# Fitting a nanobody to the strands and loops of a SAF domain protein

A protein surface that mixes hydrocarbon, hydroxyl groups and charges poses an awkward problem: a binder must cover the greasy parts without leaving the polar ones buried and unpartnered. The site in question, on a SAF domain-containing protein from Amycolatopsis, spread that mixture across strands and loops.

Target sequence: MAEVSVFAVYESSTGNVVGAVKAIGTPVPAAEALVGAALPVRLSLKSGEVVTLSLAGRELAVHEADDQPAVFVEPLAYGVTRVPGQPAKPALAKLAKLPAPKFDGAGLLVTVPDKTSEPLAVFALVSEGGDTLPLSGTIKEGNDSVSLPVTVSAGAHAVLTLVAGRAGRLDEVGK

Starting nanobody: QVQLQESGGGLVQPGGSLRLSCAASGTDDPLVSMGWYRQAPGKERELVASIRHNYFIEYAESVEGRFTISRDNVKNTLYLQMNSLKPEDTAMYYCRDILTGSWGQGTQVTVSS

The predicted pose of the binder on its target:
Amino acid sequence: MAEVSVFAVYESSTGNVVGAVKAIGTPVPAAEALVGAALPVRLSLKSGEVVTLSLAGRELAVHEADDQPAVFVEPLAYGVTRVPGQPAKPALAKLAKLPAPKFDGAGLLVTVPDKTSEPLAVFALVSEGGDTLPLSGTIKEGNDSVSLPVTVSAGAHAVLTLVAGRAGRLDEVGK
Amino acid sequence: QVQLQESGGGLVQPGGSLRLSCAASGTDDPLVSMGWYRQAPGKERELVASIRHNYFIEYAESVEGRFTISRDNVKNTLYLQMNSLKPEDTAMYYCRDILTGSWGQGTQVTVSS
């Protein structure tokens, strides 16, 4: 009988899980096969509009998830990260939540609860008129936030926020 | 915009060594997720080595034990030390900032007797 294996699919630069796959009778799926794949992320706004955010163009990778079936239920809660006591290799872990992002005068403000002791990669997707705007930046060592430059129209936007070492989140954010 | 410039490629005999450099400019931010990729003639571009999340180092199986990726955070420069080079390592080598998706122009490595 072919065995079923579970893999978390994560955004390579942040380690944040964005999906999960099952494989039958295959070894580890090749990361190249996933590069540039468009994984739709959907959010229903308060208005009832359903917005789709695209990860097209992002480098994605896979990690074994046989011990973590909850990755299918809440993939954004997980990431591939350094775990205390296991610094030698990456591990799939359920991560602590972020505060919600918000628009400020400079763009999309992304905050973590405490000043970081190391730089953190930040990636975001913001909906705008049927388009997906990819944003990137870094929370520098000693800081607890970064504003990602963007200009969007007034109103509600779907925002996917990924920060290395924290659970991703998907929010409706007003401008 | 992040701009990446590779250097250090060249012609070398089998068993030789080369050190590739990738200088980053156009940003003051530390580049915490970077990698080296290569493309041989007639083949698709493939990952050779990466540092992700400022910490995780990954190598392609074909180069593990022979190649070493490293980074100088002060100079904002990524390195690839390539030892015990083989003819199958012949390729154009590219540096990439994985977070922004930016690519360098590439540097040619040719391993031939």

All structures and binding outcomes here were computed, and none was tested experimentally. Numbering runs sequentially along each chain and follows no antibody scheme. Each mutant was made from the best design so far, called the baseline.

## I98Y

Binder I98, in CDR3, rested against target S12 and S13. The I98Y mutant was predicted to perform far worse than the baseline. It could not be placed reliably on the target, perhaps because the ring needed more room than this loop allowed.

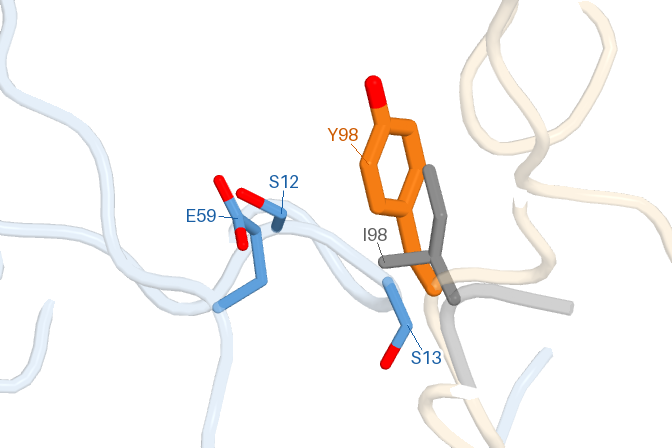
I98Y near target S12, S13 and E59, with the old side chain gray, the new one orange and target residues blue. Each close-up shows one of several predicted models, with close polar atoms joined by dashes; the description keeps to bonds found in a majority of the models.

## H53K

Binder H53 grazed target S13, T14 and G15. The CDR2 edit H53K greatly weakened predicted binding. No dependable pose emerged, and a flexible, positively charged side chain may have suited this spot poorly.

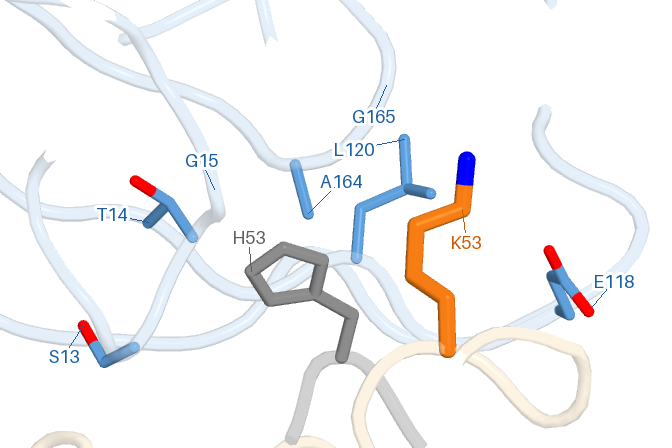
H53K near target S13, T14, G15 and E118.

## P30N, S33N, H53Y and F56V

Binder P30 touched target P119 and T138, S33 hydrogen-bonded to the target's S13 backbone, H53 skimmed that same loop, and F56 covered target V80, T81, R82 and P90. Together, these edits probably left the binder holding much less tightly. Its position became uncertain, and no single edit could be blamed.

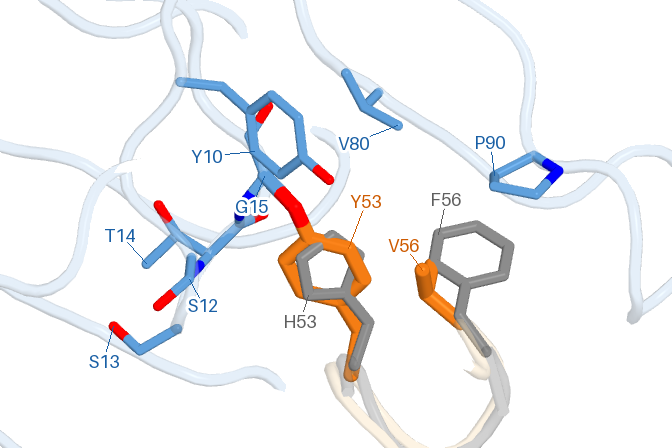
H53Y and F56V near target Y10, S13, V80 and P90.

## R52Y, F56E, R96F and T100E

Binder R52 hydrogen-bonded to target Y10, F56 lay over the target's V80 patch, R96 formed a salt bridge with target E59, and T100 brushed target R58 and S136. This mutant performed far worse than the baseline in the predictions and lacked a reliable pose. Removing polar partners while putting charge on a packing surface may both have mattered.

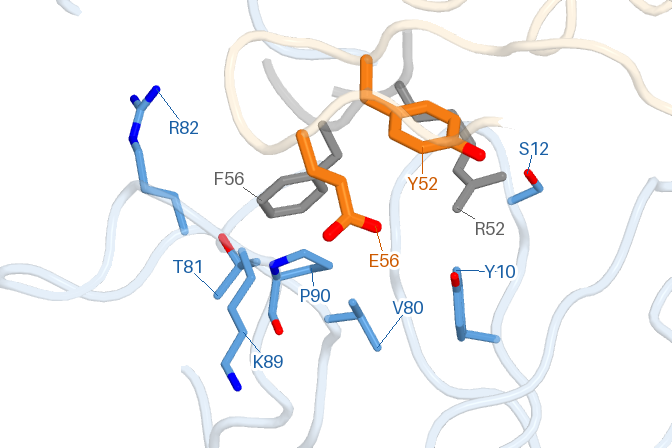
R52Y and F56E, laid onto the baseline pose, near target Y10, V80, R82 and P90.

## I98T

Threonine replaced the binder isoleucine beside target S12 and S13. The CDR3 edit I98T left predicted binding about as it was and was not kept. T98 made a backbone hydrogen bond to target R58. Unlike tyrosine, threonine is compact and branched like isoleucine, which may explain the tolerance.

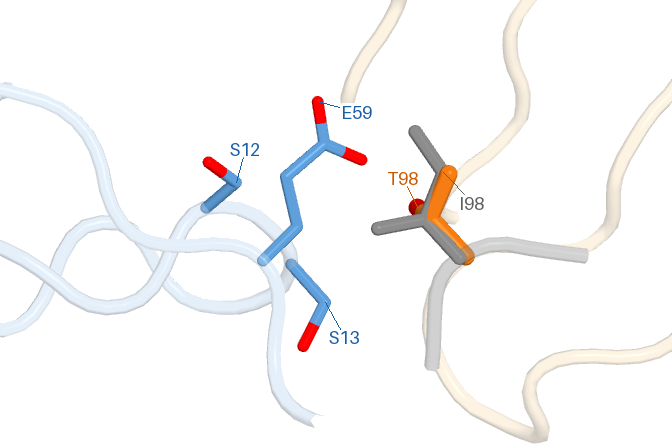
I98T near target S12, S13 and E59.

## S33Y, R52L, F56L and L99I

Binder S33, R52 and F56 met target S13, Y10 and the V80 patch, respectively. Binder L99 nestled among target S13, A121, F123 and S136, its backbone bonded to target R58. The combined edits probably loosened binding greatly. No trustworthy pose remained, possibly because two hydrogen-bonding side chains were replaced at once.

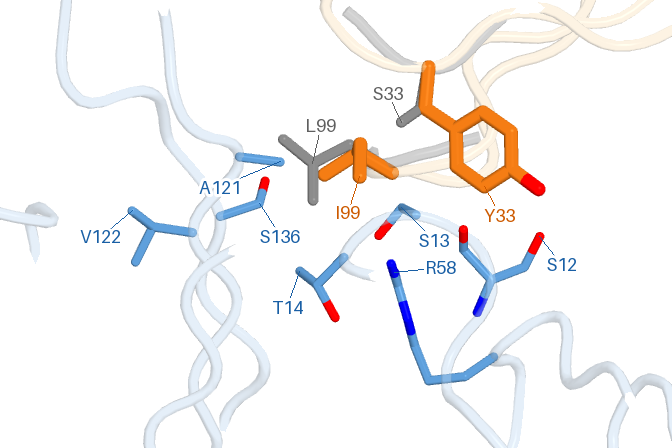
L99I and S33Y, laid onto the baseline pose, near target S13, R58, A121 and S136.

## S33Y, R52T, Y55S and L99F

Binder S33 and L99 both touched target S13, R52 bonded to target Y10, and Y55 leaned on target R82. The mutant was predicted to fare far worse than the baseline. Its placement was unclear, though two new rings near target S13 could have caused crowding.

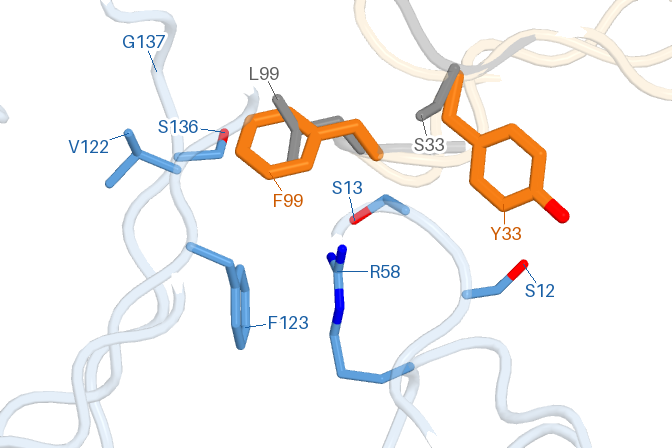
L99F and S33Y, laid onto the baseline pose, near target S13, F123 and S136.

## D29F

Binder D29 touched target T138 and formed a salt bridge with K140. The CDR1 edit D29F sharply weakened predicted binding. With no reliable pose to inspect, a mismatch between the greasy ring and these polar neighbors was only a guess.

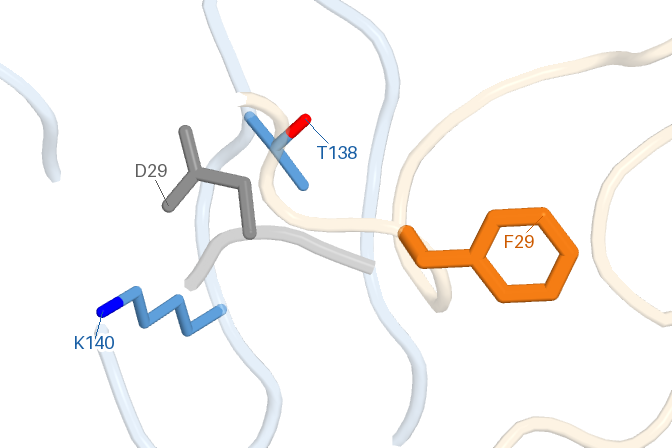
D29F, laid onto the baseline pose, near target T138 and K140.

## D29Q, P30S, S33H and R52L

Binder D29 paired with target K140, P30 sat against target P119 and T138, and S33 and R52 hydrogen-bonded to target S13 and Y10. Changing all four probably left binding much weaker. The complex could not be modeled with confidence, so the cause stayed unresolved.

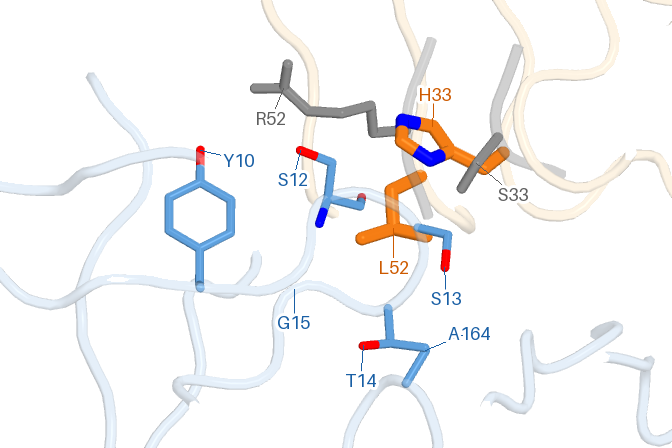
R52L and S33H near target Y10, S12, S13 and T14.

## L99V

Binder L99 reached target S13, A121, F123 and S136. The L99V mutant was predicted to perform far worse than the baseline and found no convincing pose. Valine is also hydrophobic but shorter, suggesting that leucine's reach and shape mattered.

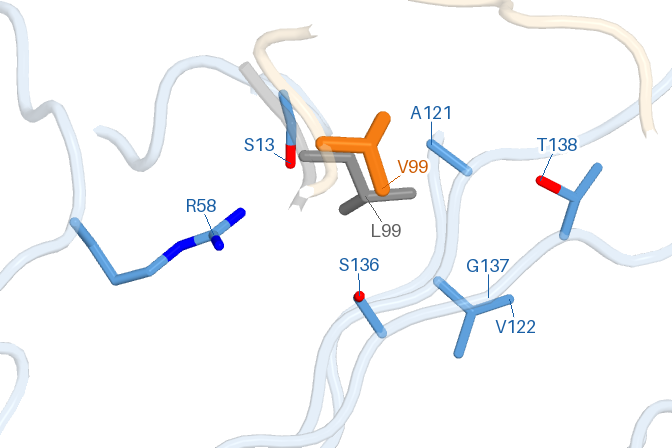
L99V near target S13, R58, A121 and S136.

## I57E

Binder I57 had no lasting contact with the target. The CDR2 edit I57E strengthened predicted binding and joined the baseline. E57 only grazed target A88, but neighboring binder E58 gained a hydrogen bond to target Y10. The benefit may therefore have been indirect, through a change in how the loop sat.

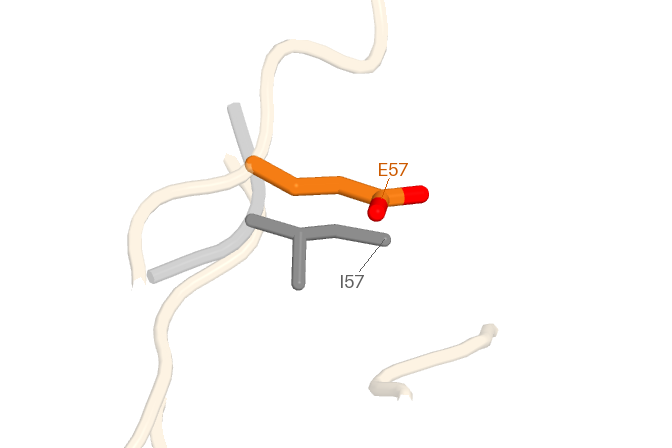
I57E, with no target residue close enough to be drawn.

## D29W

In the new baseline, binder D29 still formed its salt bridge with target K140. D29W probably left the binder holding less tightly. Tryptophan merely brushed the lysine, apparently offering little in return for its bulk.

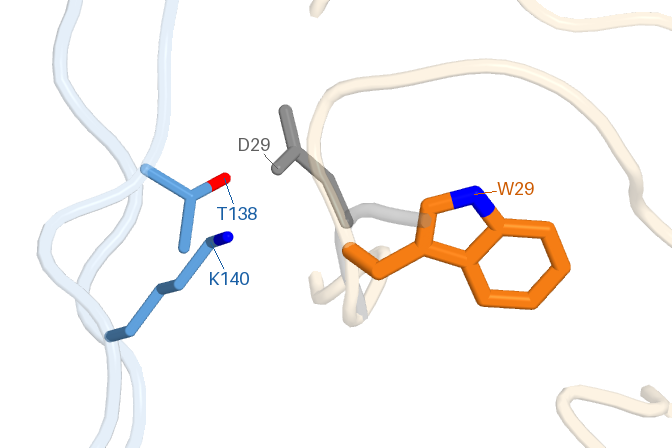
D29W near target T138 and K140.

## D29Y

Tyrosine replaced the same binder aspartate, the partner of target K140. The D29Y mutant was predicted to perform far worse than the baseline. Y29 lay against target T138 and K140, and binder L99 gained contact with target G137. The added contacts did not explain the loss, but every ring tried here had fared badly.

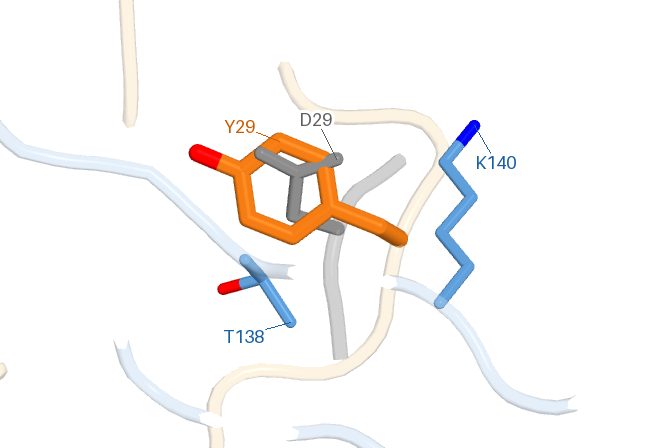
D29Y near target T138 and K140.

## D29N

Asparagine kept the size of binder D29 but removed the charge that paired with target K140. D29N left predicted binding about the same, and the baseline retained aspartate. N29 touched target T138 and K140 only lightly. The salt bridge thus seemed dispensable, with a small polar side chain being enough.

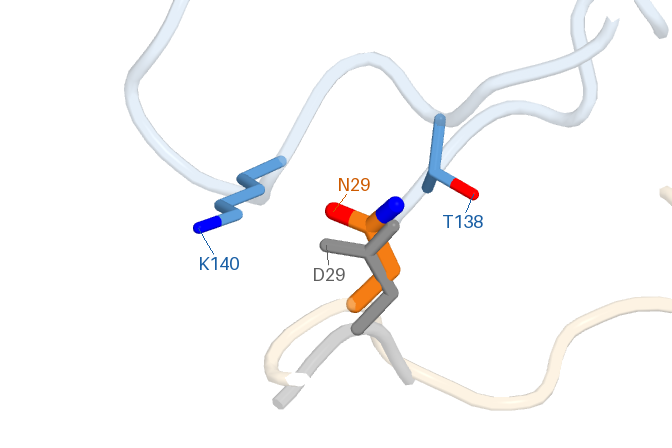
D29N near target T138 and K140.

## S33I, R52G, L99N and T100S

Binder S33 and R52 now bonded to the target backbone at S13 and S12, respectively. Binder L99 contacted target S13, R58, A121 and S136, while T100 skimmed target S136. These edits probably left binding far weaker, and no pose was dependable. Losing leucine could have contributed, as L99V suggested, but its share was not isolated.

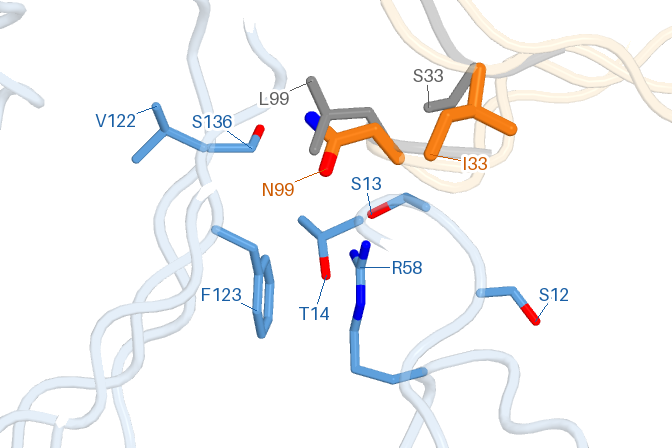
L99N and S33I, laid onto the baseline pose, near target S12, S13, R58 and S136.

## H53F

In this baseline, binder H53 rested on target A164. The H53F mutant was predicted to perform better and became the baseline.

F53 pressed against target Y10, T14, G15 and V80. Binder N54 gained a hydrogen bond to target E118 and contact with P119, and binder D29 regained target T138. Meanwhile, binder R52 and E58 lost their bonds to the target's S12 backbone and Y10. A neutral, hydrophobic ring plausibly covered this surface better than histidine or lysine could.

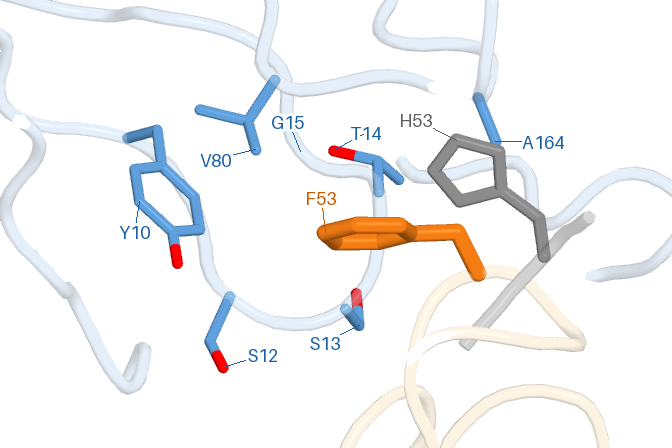
H53F near target Y10, T14, G15, V80 and A164.

## N54G, Y55D, F56L and G101E

Binder N54 engaged target E118 and P119, Y55 leaned on target R82 and bonded to its backbone, F56 touched target P90, and G101 grazed target R58. Together, these CDR2 and CDR3 edits strengthened predicted binding, and all were carried forward.

The pose shifted. The binder's G54 backbone hydrogen-bonded to target R82 and E118, L56 fitted against target T81, R82, K89 and P90, and E101 formed a salt bridge with target R58. Binder D55 made no steady contact. Binder F53 traded target Y10 and T14 for E118 and L120, while binder R52 moved its hydrogen bond from target S12 to the V80 backbone. Glycine's flexibility and the new charge pair may both have helped, but neither was tested alone.

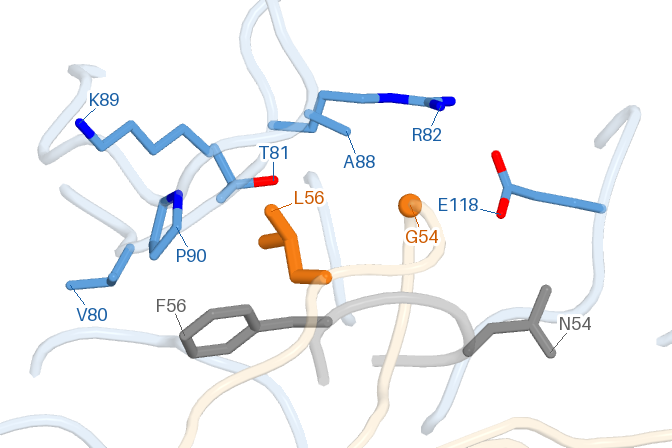
F56L and N54G near target T81, R82, K89, P90 and E118.

## V32A

Binder V32, in CDR1, sat against target P119 and A121. V32A probably left the binder holding much less tightly, so valine stayed. Alanine kept both neighbors, and binder P30, D55 and L99 even gained contacts with target K140, R82 and G137, respectively. The contacts did not explain the drop, though alanine may have filled the space less completely.

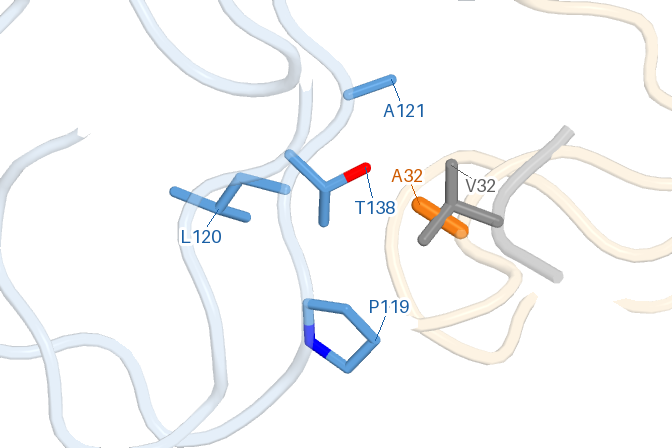
V32A near target P119, L120, A121 and T138.

## What this target wants from a binder

The best design carried H53F, N54G, Y55D, F56L, I57E and G101E. It was predicted to perform far better than the start, with a confidently modeled interface.

Final sequence: QVQLQESGGGLVQPGGSLRLSCAASGTDDPLVSMGWYRQAPGKERELVASIRFGDLEEYAESVEGRFTISRDNVKNTLYLQMNSLKPEDTAMYYCRDILTESWGQGTQVTVSS

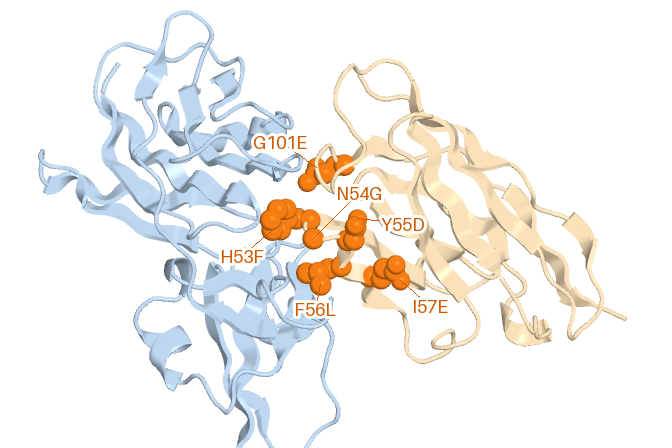
The final complex, with the target pale blue, the binder pale orange and side chains that differ from the start as orange spheres.

The predictions favored well-fitted hydrophobic side chains on the binder: V32 against target P119 and A121, L99 between target S13, A121 and S136, and F53 against target E118, L120, A164 and G165. Binder G54, D55, L56 and E101 were favored as a group, which brought backbone hydrogen bonds, packing around target R82 and an acid opposite target R58. Glutamate was preferred at binder position 57 despite little direct contact.

The final model also had binder P30 on target P119 and T138, binder S33 and R52 bonded to target backbone, binder E58 bonded to target Y10, and binder Y37 and R96 paired with target E59. None of these was edited alone, so their individual worth remained unknown.

Elsewhere on the binder, the predictions favored a small polar residue at 29 and a compact branched one at 98. They argued against rings at either position, lysine at 53, and shorter side chains at 32 or 99.